A site rich in arginine and lysine poses a particular chemical problem: its charges are flexible and well solvated, and a binder must repay the water it strips from them while also fitting the aromatic and aliphatic groups in between. The site studied here belonged to a BadM/Rrf2 family transcriptional regulator from Rhodothalassium salexigens, and the binder was an 81-residue helical miniprotein. All structures and binding outcomes below were computed, and none was measured.

Target sequence: MIKLPRKVAYVFEALVELARTAGSGPLASRALAERQQIPARYLEQALQRLVRDGILEGVRGPRGGYRLARRPDDIPLSAVVRATLEAEGESPDSPYETKSEIGAAVIQPLFLDLERSLMQRLGALTVADLVVRADQAGALAVVGRAHAGFKPMSAAAVPTS

Starting binder sequence: SIEGMSKAELKRMMKEIEEEMNAVMDEMDEEARKAAEEAGEEEGEDAEERRRRRRAYMREKQAELDEYFELWARLQRKLNQ

Predicted complex (target, then binder):
């Protein structure tokens, strides 16, 4: 609950990619997943929810896919997280379940407060903020590569258990 | 065990897991389609209960998908060693 789902991180990566490649046309779900080295359809439910929420636009046809429906600085990260959680069947108003008086009166309100604080902080950040950070990291990787042959920072690394 | 698998075996198993994940996602897509069709219908206790059951169903399917993804990611990591 307090920890963001793994899929949120991949969705953030996809949005940064869409923002950085906007001039090249839309990207299919499979192309986004391939760049992140994850299964081809893993993001589909979240991306479809983002289309429903007006964050992404679906483009039909053989060269179709997804593109941002809003400018990156008009996309709060909290809206992205909310859409991703909804696609996973999570409810923003579905707190820890309990029949305990202490659970209902004290613990559930505490958890809701913490989740709201996290979402407020995410709401103060946008996709544009992530793009800026990605560009800065890329610049640092280019300097390192010139001396040691390092590859650019990849957005696609997947933690495993 | 994953430790004893050849690269060909790893790739084959990853493809099989992707097929299982696709099947789960097909089920989730169908449920999402039903939800979209029902969005313009009346509110009420029955509609609220249907939405609650749908959320529970989607959480269960997402958990299945996440389990498949964890295995897939372990195989991919081994394949790239």
């Amino acid at each position: 609950m307090i920890k963001l789902p793994r899929k949120v991180a991949y969705v953030f990566e996809a949005l940064v990619e869409l923002a950085r490649t906007a001039g090249s046309g839309p990207l299919a779900s499979r192309a986004l997943a391939e760049r992140q080295q994850i299964p081809a359809r893993y993001l589909e439910q979240a991306l479809q929810r983002l289309v429903r929420d007006g964050i992404l636009e679906g483009v039909r046809g053989p060269r179709g896919g997804y593109r941002l429906a809003r400018r990156p600085d008009d996309i709060p990260l909290s809206a992205v997280v909310r859409a991703t959680l909804e696609a996973e069947g999570e409810s923003p108003d579905s707190p820890y379940e309990t029949k305990s008086e202490i659970g209902a009166a004290v613990i559930q309100p505490l958890f809701l407060d913490l989740e709201r604080s996290l979402m407020q902080r995410l709401g103060a950040l946008t996709v544009a903020d992530l793009v800026v950070r990605a560009d800065q990291a890329g610049a640092l990787a280019v300097v390192g590569r010139a001396h040691a042959g390092f590859k650019p920072m990849s957005a696609a690394a997947v933690p495993t258990s | 065990s994953i430790e004893g698998m050849s690269k060909a075996e790893l790739k084959r198993m990853m493809k099989e897991i992707e097929e299982e994940m696709n099947a789960v996602m097909d089920e989730m897509d169908e449920e999402a389609r039903k939800a979209a069709e029902e969005a313009g219908e009346e509110e009420g206790e029955d509609a609220e209960e249907r939405r609650r059951r749908r959320r529970a169903y989607m959480r269960e399917k997402q958990a299945e998908l996440d389990e498949y993804f964890e295995l897939w990611a372990r195989l991919q990591r081994k394949l790239n060693q």

In the starting model, the binder's first helix laid Met21 against target Pro39 and Tyr42, and paired Asp26 and Asp29 with target Arg41. From its second helix, Phe69 sat among target Arg6, Tyr10, Ile38, Pro39 and Tyr42. Each step was made on, and compared with, the baseline, the best design up to that point. Mutated residues always belong to the binder.

The first step, Arg59 to Leu with Arg77 to Lys, gave a poorer predicted binder. On the second helix, Arg59 had donated a hydrogen bond to the backbone of target Gly89. Leucine still rested against Gly89 and Glu90 but has no side-chain donor, a plausible cause since position 77 made no stable contact in either form.

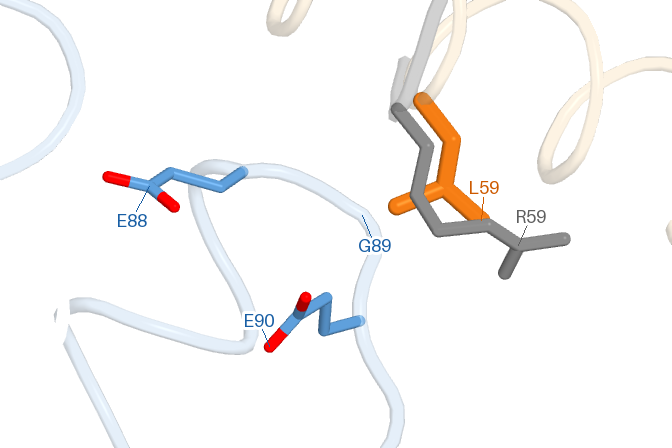
Arg59 to Leu beside target Glu88, Gly89 and Glu90, with the old side chain gray, the new one orange and target residues blue. Only one of the repeated predictions is pictured each time, with dashes for its possible hydrogen bonds; the text counts only contacts that most of the models share.

Met28 to Gln with Ala73 to Val left predicted binding about the same, and the baseline stood. Gln28, on the first helix, added a hydrogen bond to methionine's contact with target Gln45, while Val73 only grazed target Arg6. Binder Gln62 lost its bond to target Lys7, so gain and loss may have cancelled.

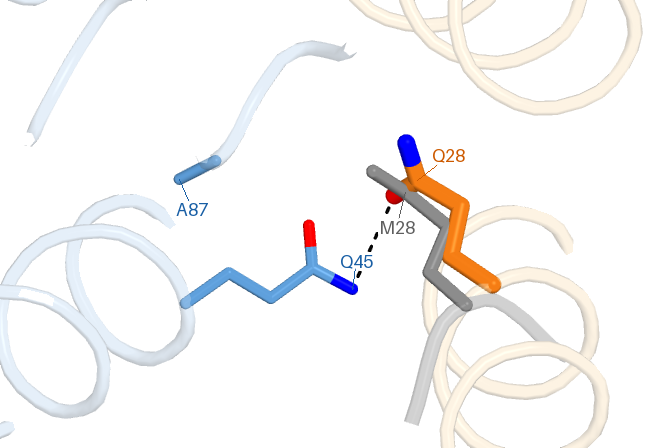
Met28 to Gln near target Gln45 and Ala87.

Met21 to Lys with Gln62 to Met was predicted to impair binding severely. No reliable complex emerged, so only the old contacts offered clues. Lysine put a charge where Met21 had covered target Pro39 and Tyr42, and methionine could not replace the hydrogen bond from Gln62 to target Lys7. Their effects could not be separated.

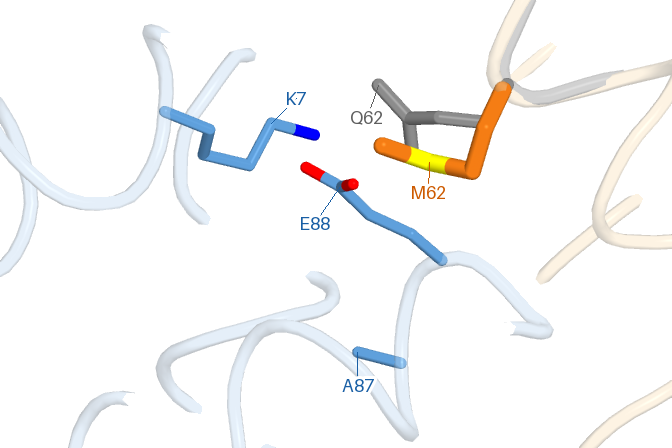
Gln62 to Met, laid onto the earlier design's pose, near target Lys7, Ala87 and Glu88.

With Asp66 to Leu and Glu70 to Asp, the design was expected to be a weaker binder. Both lie on the second helix. Asp70 kept the salt bridge to target Arg6, but Leu66 traded a hydrogen bond to target Tyr42 for packing against Arg6. Binder Met21 also left Tyr42, and new salt bridges to target Glu97 apparently did not compensate.

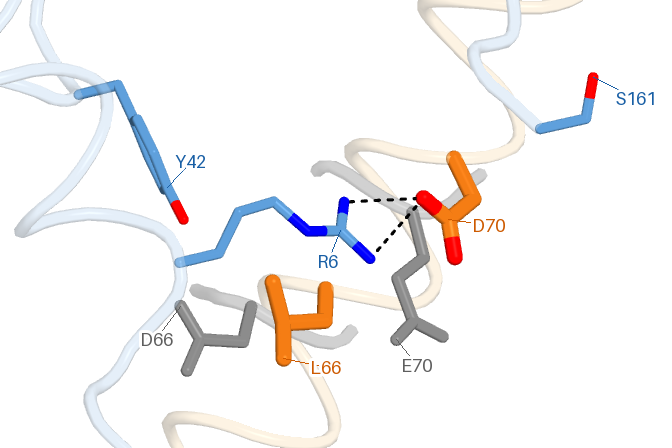
Asp66 to Leu and Glu70 to Asp near target Arg6 and Tyr42.

Gln62 to Gly with Asn80 to Gln made little difference to predicted binding and was not retained. Glycine gave up the hydrogen bond to target Lys7, while the longer Gln80, near the binder's C-terminus, formed one to target Gln37. The Lys7 bond thus seemed dispensable, at least when other contacts appeared.

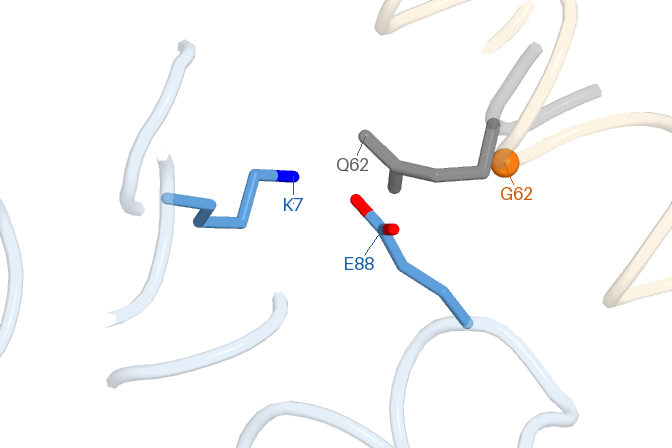
Gln62 to Gly near target Lys7 and Glu88.

Combining Arg59 to Tyr with Phe69 to Trp was predicted to impair binding. Tyr59 moved to target Ser91 and Pro92, abandoning the Gly89 hydrogen bond. Trp69 touched the same residues as phenylalanine, so its bulk found no new partner, and binder Met28 and Gln62 lost their contacts.

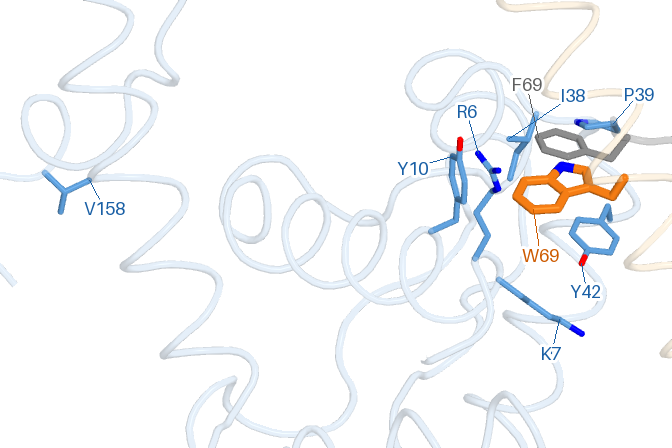
Phe69 to Trp among target Arg6, Tyr10, Ile38, Pro39 and Tyr42.

Arg59 to Met with Arg74 to Lys produced a poorer predicted binder. Position 74 had no lasting target contact, and Met59 retained only packing against target Gly89. Leucine, tyrosine and methionine had all forfeited the backbone hydrogen bond, suggesting that it, or arginine's charge beside target Glu90, helped this pose.

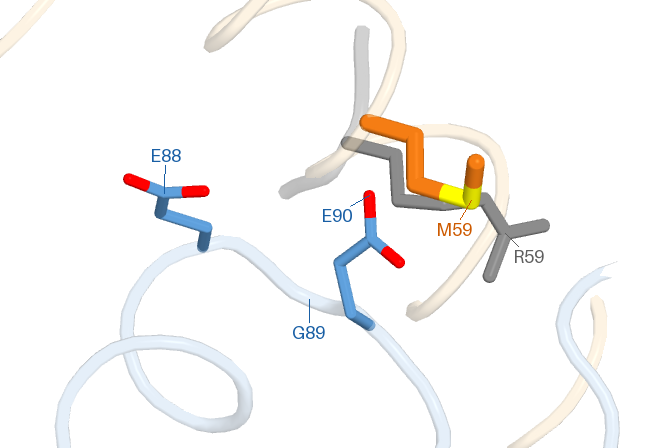
Arg59 to Met beside target Glu88, Gly89 and Glu90.

The design carrying Asn22 to Asp and Arg33 to Glu was expected to be a stronger binder, and became the baseline. Asn22 had only brushed target Arg41, whereas Asp22 formed a salt bridge and a backbone hydrogen bond with it, joining Asp26 and Asp29 along the first helix. Glu33 made no steady contact, although its charge may also have suited this basic surface. Binder Gln62 gained a bond to target Arg49, while Met28 and Asp29 released target Gln45.

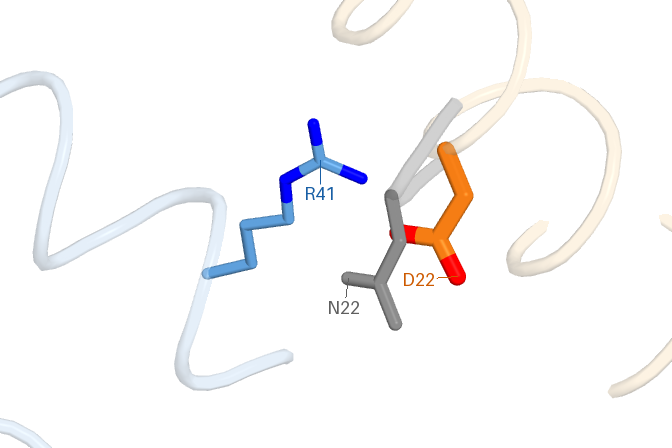
Asn22 to Asp beside target Arg41.

Predicted binding was essentially unchanged by Glu18 to Tyr with Arg77 to His, and neither was kept. Tyr18, on the first helix, lay against target Pro39, which glutamate had scarcely reached, and His77 removed a positive charge near target Arg6. Both looked favorable, so the contacts did not explain the result.

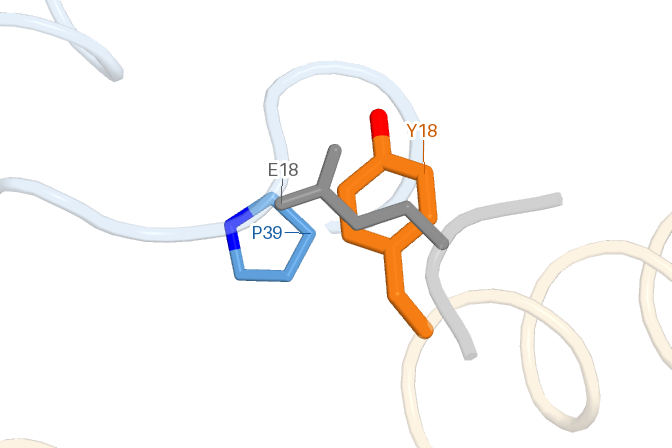
Glu18 to Tyr beside target Pro39.

Phe69 to Tyr with Glu70 to Val yielded a poorer predicted binder. The added hydroxyl bonded to target Tyr10 in place of ring packing, while Val70 lost both the salt bridge and the packing with target Arg6. Leaving that arginine without its acidic partner was a likely cost, though the tyrosine may have contributed.

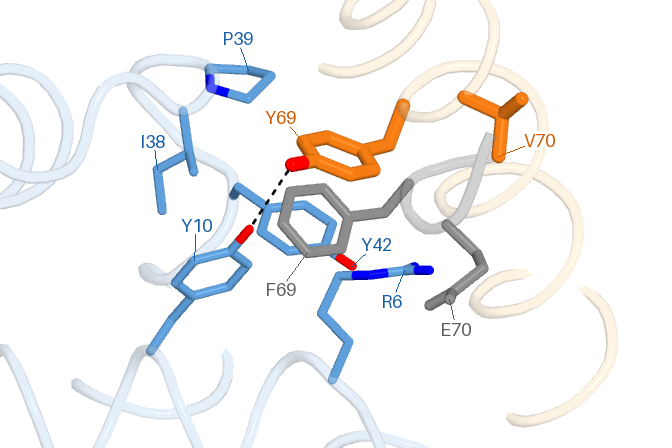
Phe69 to Tyr and Glu70 to Val among target Arg6, Tyr10, Ile38, Pro39 and Tyr42.

When Asp66 to Ala accompanied Phe69 to Tyr, the design was expected to be a far weaker binder. The model could not place it with confidence. In the baseline, Asp66 had linked target Lys7, by a salt bridge, and Tyr42, by a hydrogen bond. Since Tyr69 had permitted a defined complex in the previous step, suspicion fell mainly on the missing carboxylate.

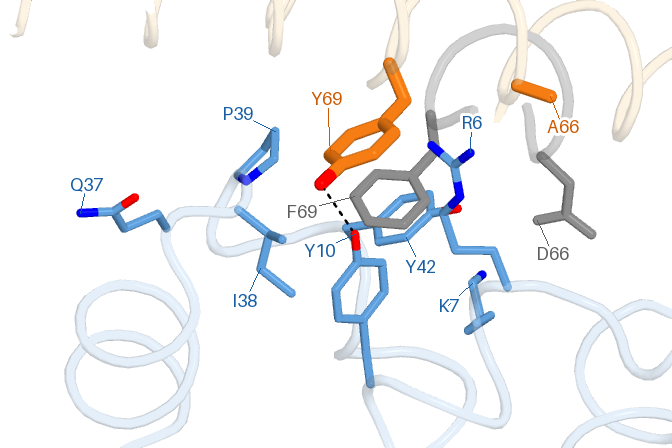
Phe69 to Tyr and Asp66 to Ala near target Arg6, Lys7, Tyr10 and Tyr42.

Asp26 to Glu with Leu65 to Phe was predicted to impair binding greatly, leaving no dependable pose. Asp26 had paired with target Arg41, and Leu65, on the second helix, had leaned on target Tyr42. Both mutations kept the chemical class but enlarged the side chain, so crowding at either position was possible.

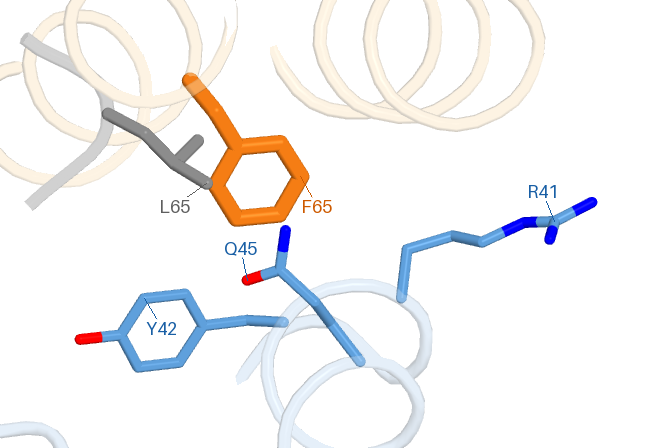
Leu65 to Phe near target Arg41, Tyr42 and Gln45.

A much poorer predicted binder resulted from Glu18 to Arg with Gln62 to Ser. Its placement was uncertain. Arg18 reversed a charge near target Pro39 on an already basic face, and serine was probably too short for Gln62's bonds to target Gln45 and Arg49. Glycine had been tolerated at position 62, but before the Arg49 bond formed, so either mutation could have been responsible.

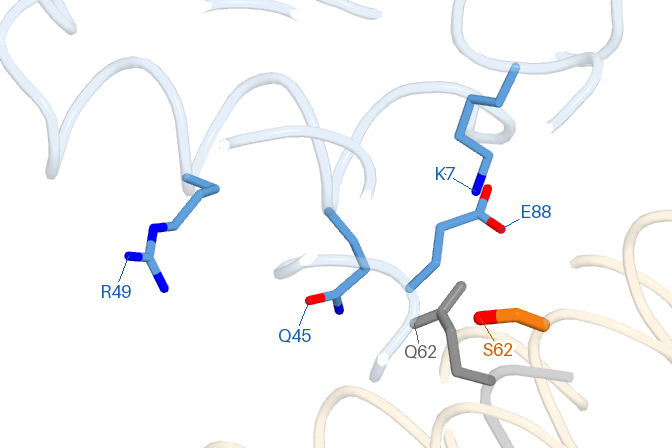
Gln62 to Ser near target Lys7, Gln45, Arg49 and Glu88.

Trp72 to Phe with Gln76 to Arg was predicted to improve binding, and both entered the baseline. Toward the end of the second helix, Phe72 kept packing against target Ile38 and Pro39 but released Gln37. Arg76 gave up glutamine's bond to the Gln37 backbone, yet stayed against that residue and reached target Tyr10, packing and hydrogen bonding there. Binder Asn80 gained a bond to Gln37. The smaller ring may have made room for the arginine, but neither mutation was tested alone.

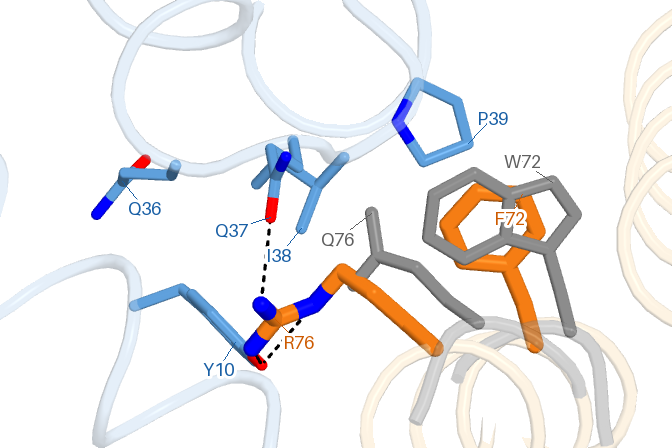
Gln76 to Arg and Trp72 to Phe near target Tyr10, Gln37, Ile38 and Pro39.

After Asp66 to Phe and Arg76 to Lys, the design was expected to be a much weaker binder. No trustworthy arrangement was found. Phenylalanine removed the carboxylate serving target Lys7 and Tyr42, and every variant lacking Asp66 had fared worse. Lysine kept the charge at position 76 but lacked the flat guanidinium group that may have suited target Tyr10.

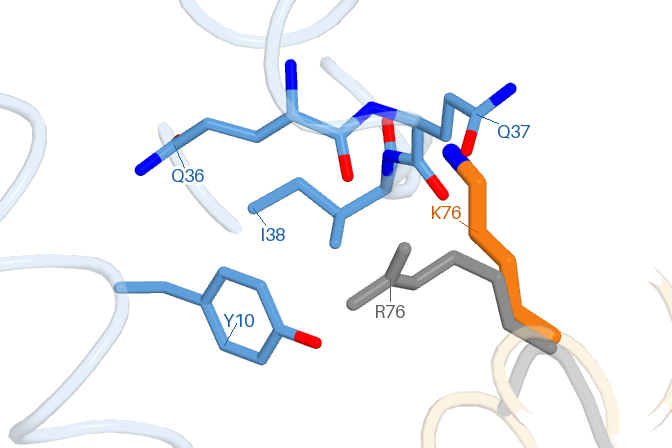
Arg76 to Lys, laid onto the earlier design's pose, near target Tyr10, Gln36, Gln37 and Ile38.

Asp22 to Glu with Arg76 to Tyr made a far poorer predicted binder. Glu22 preserved the salt bridge to target Arg41 but not the backbone hydrogen bond. Tyr76 touched target Gln37 and lost Tyr10, while binder Gln62 and Asn80 lost their bonds to target Arg49 and Gln37. Side-chain reach and shape seemed to matter as well as charge.

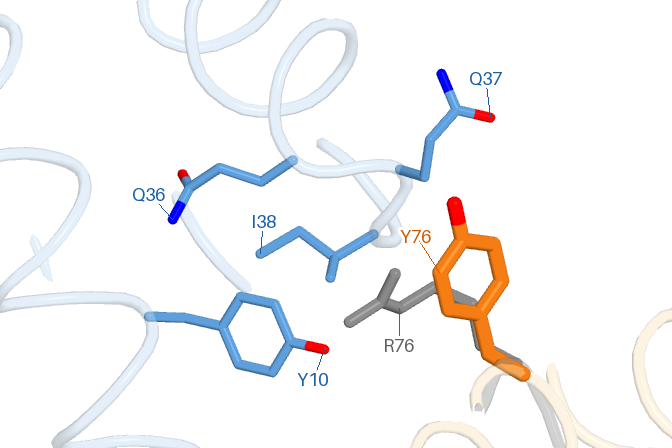
Arg76 to Tyr near target Tyr10, Gln36, Gln37 and Ile38.

The best design therefore carried Asn22 to Asp, Arg33 to Glu, Trp72 to Phe and Gln76 to Arg. It was a far better predicted binder than the starting design, with a confidently modelled interface.

Final binder sequence: SIEGMSKAELKRMMKEIEEEMDAVMDEMDEEAEKAAEEAGEEEGEDAEERRRRRRAYMREKQAELDEYFELFARLRRKLNQ

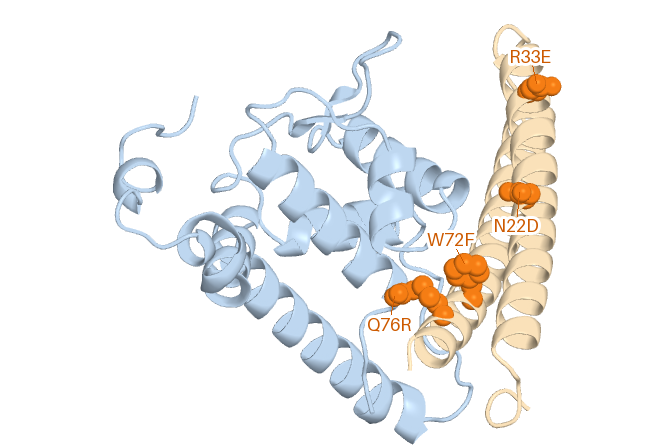
The whole final complex, with the target pale blue, the binder pale orange and the side chains that differ from the start as orange spheres.

The predictions favored a hydrophobic center bordered by well-placed acids. Binder Phe69 filled the patch formed by target Tyr10, Ile38, Pro39 and Tyr42, supported by Met21, Met25, Leu65 and Phe72. Target Arg41 was best served by aspartates at binder positions 22, 26 and 29, Lys7 and Tyr42 by Asp66, and Arg6 by Glu70. At the edges, binder Gln62 bonded to target Gln45 and Arg49, and Arg76 reached Tyr10. Arginine was also preferred at position 59, although its contact did not persist in the final model. With the caution that mutations came in pairs, the predictions argued against replacing Asp66 or Glu70 with nonpolar residues, lengthening the aspartates facing Arg41, enlarging Leu65 or Phe69, substituting Arg76, and introducing positive charge at positions 18 or 21.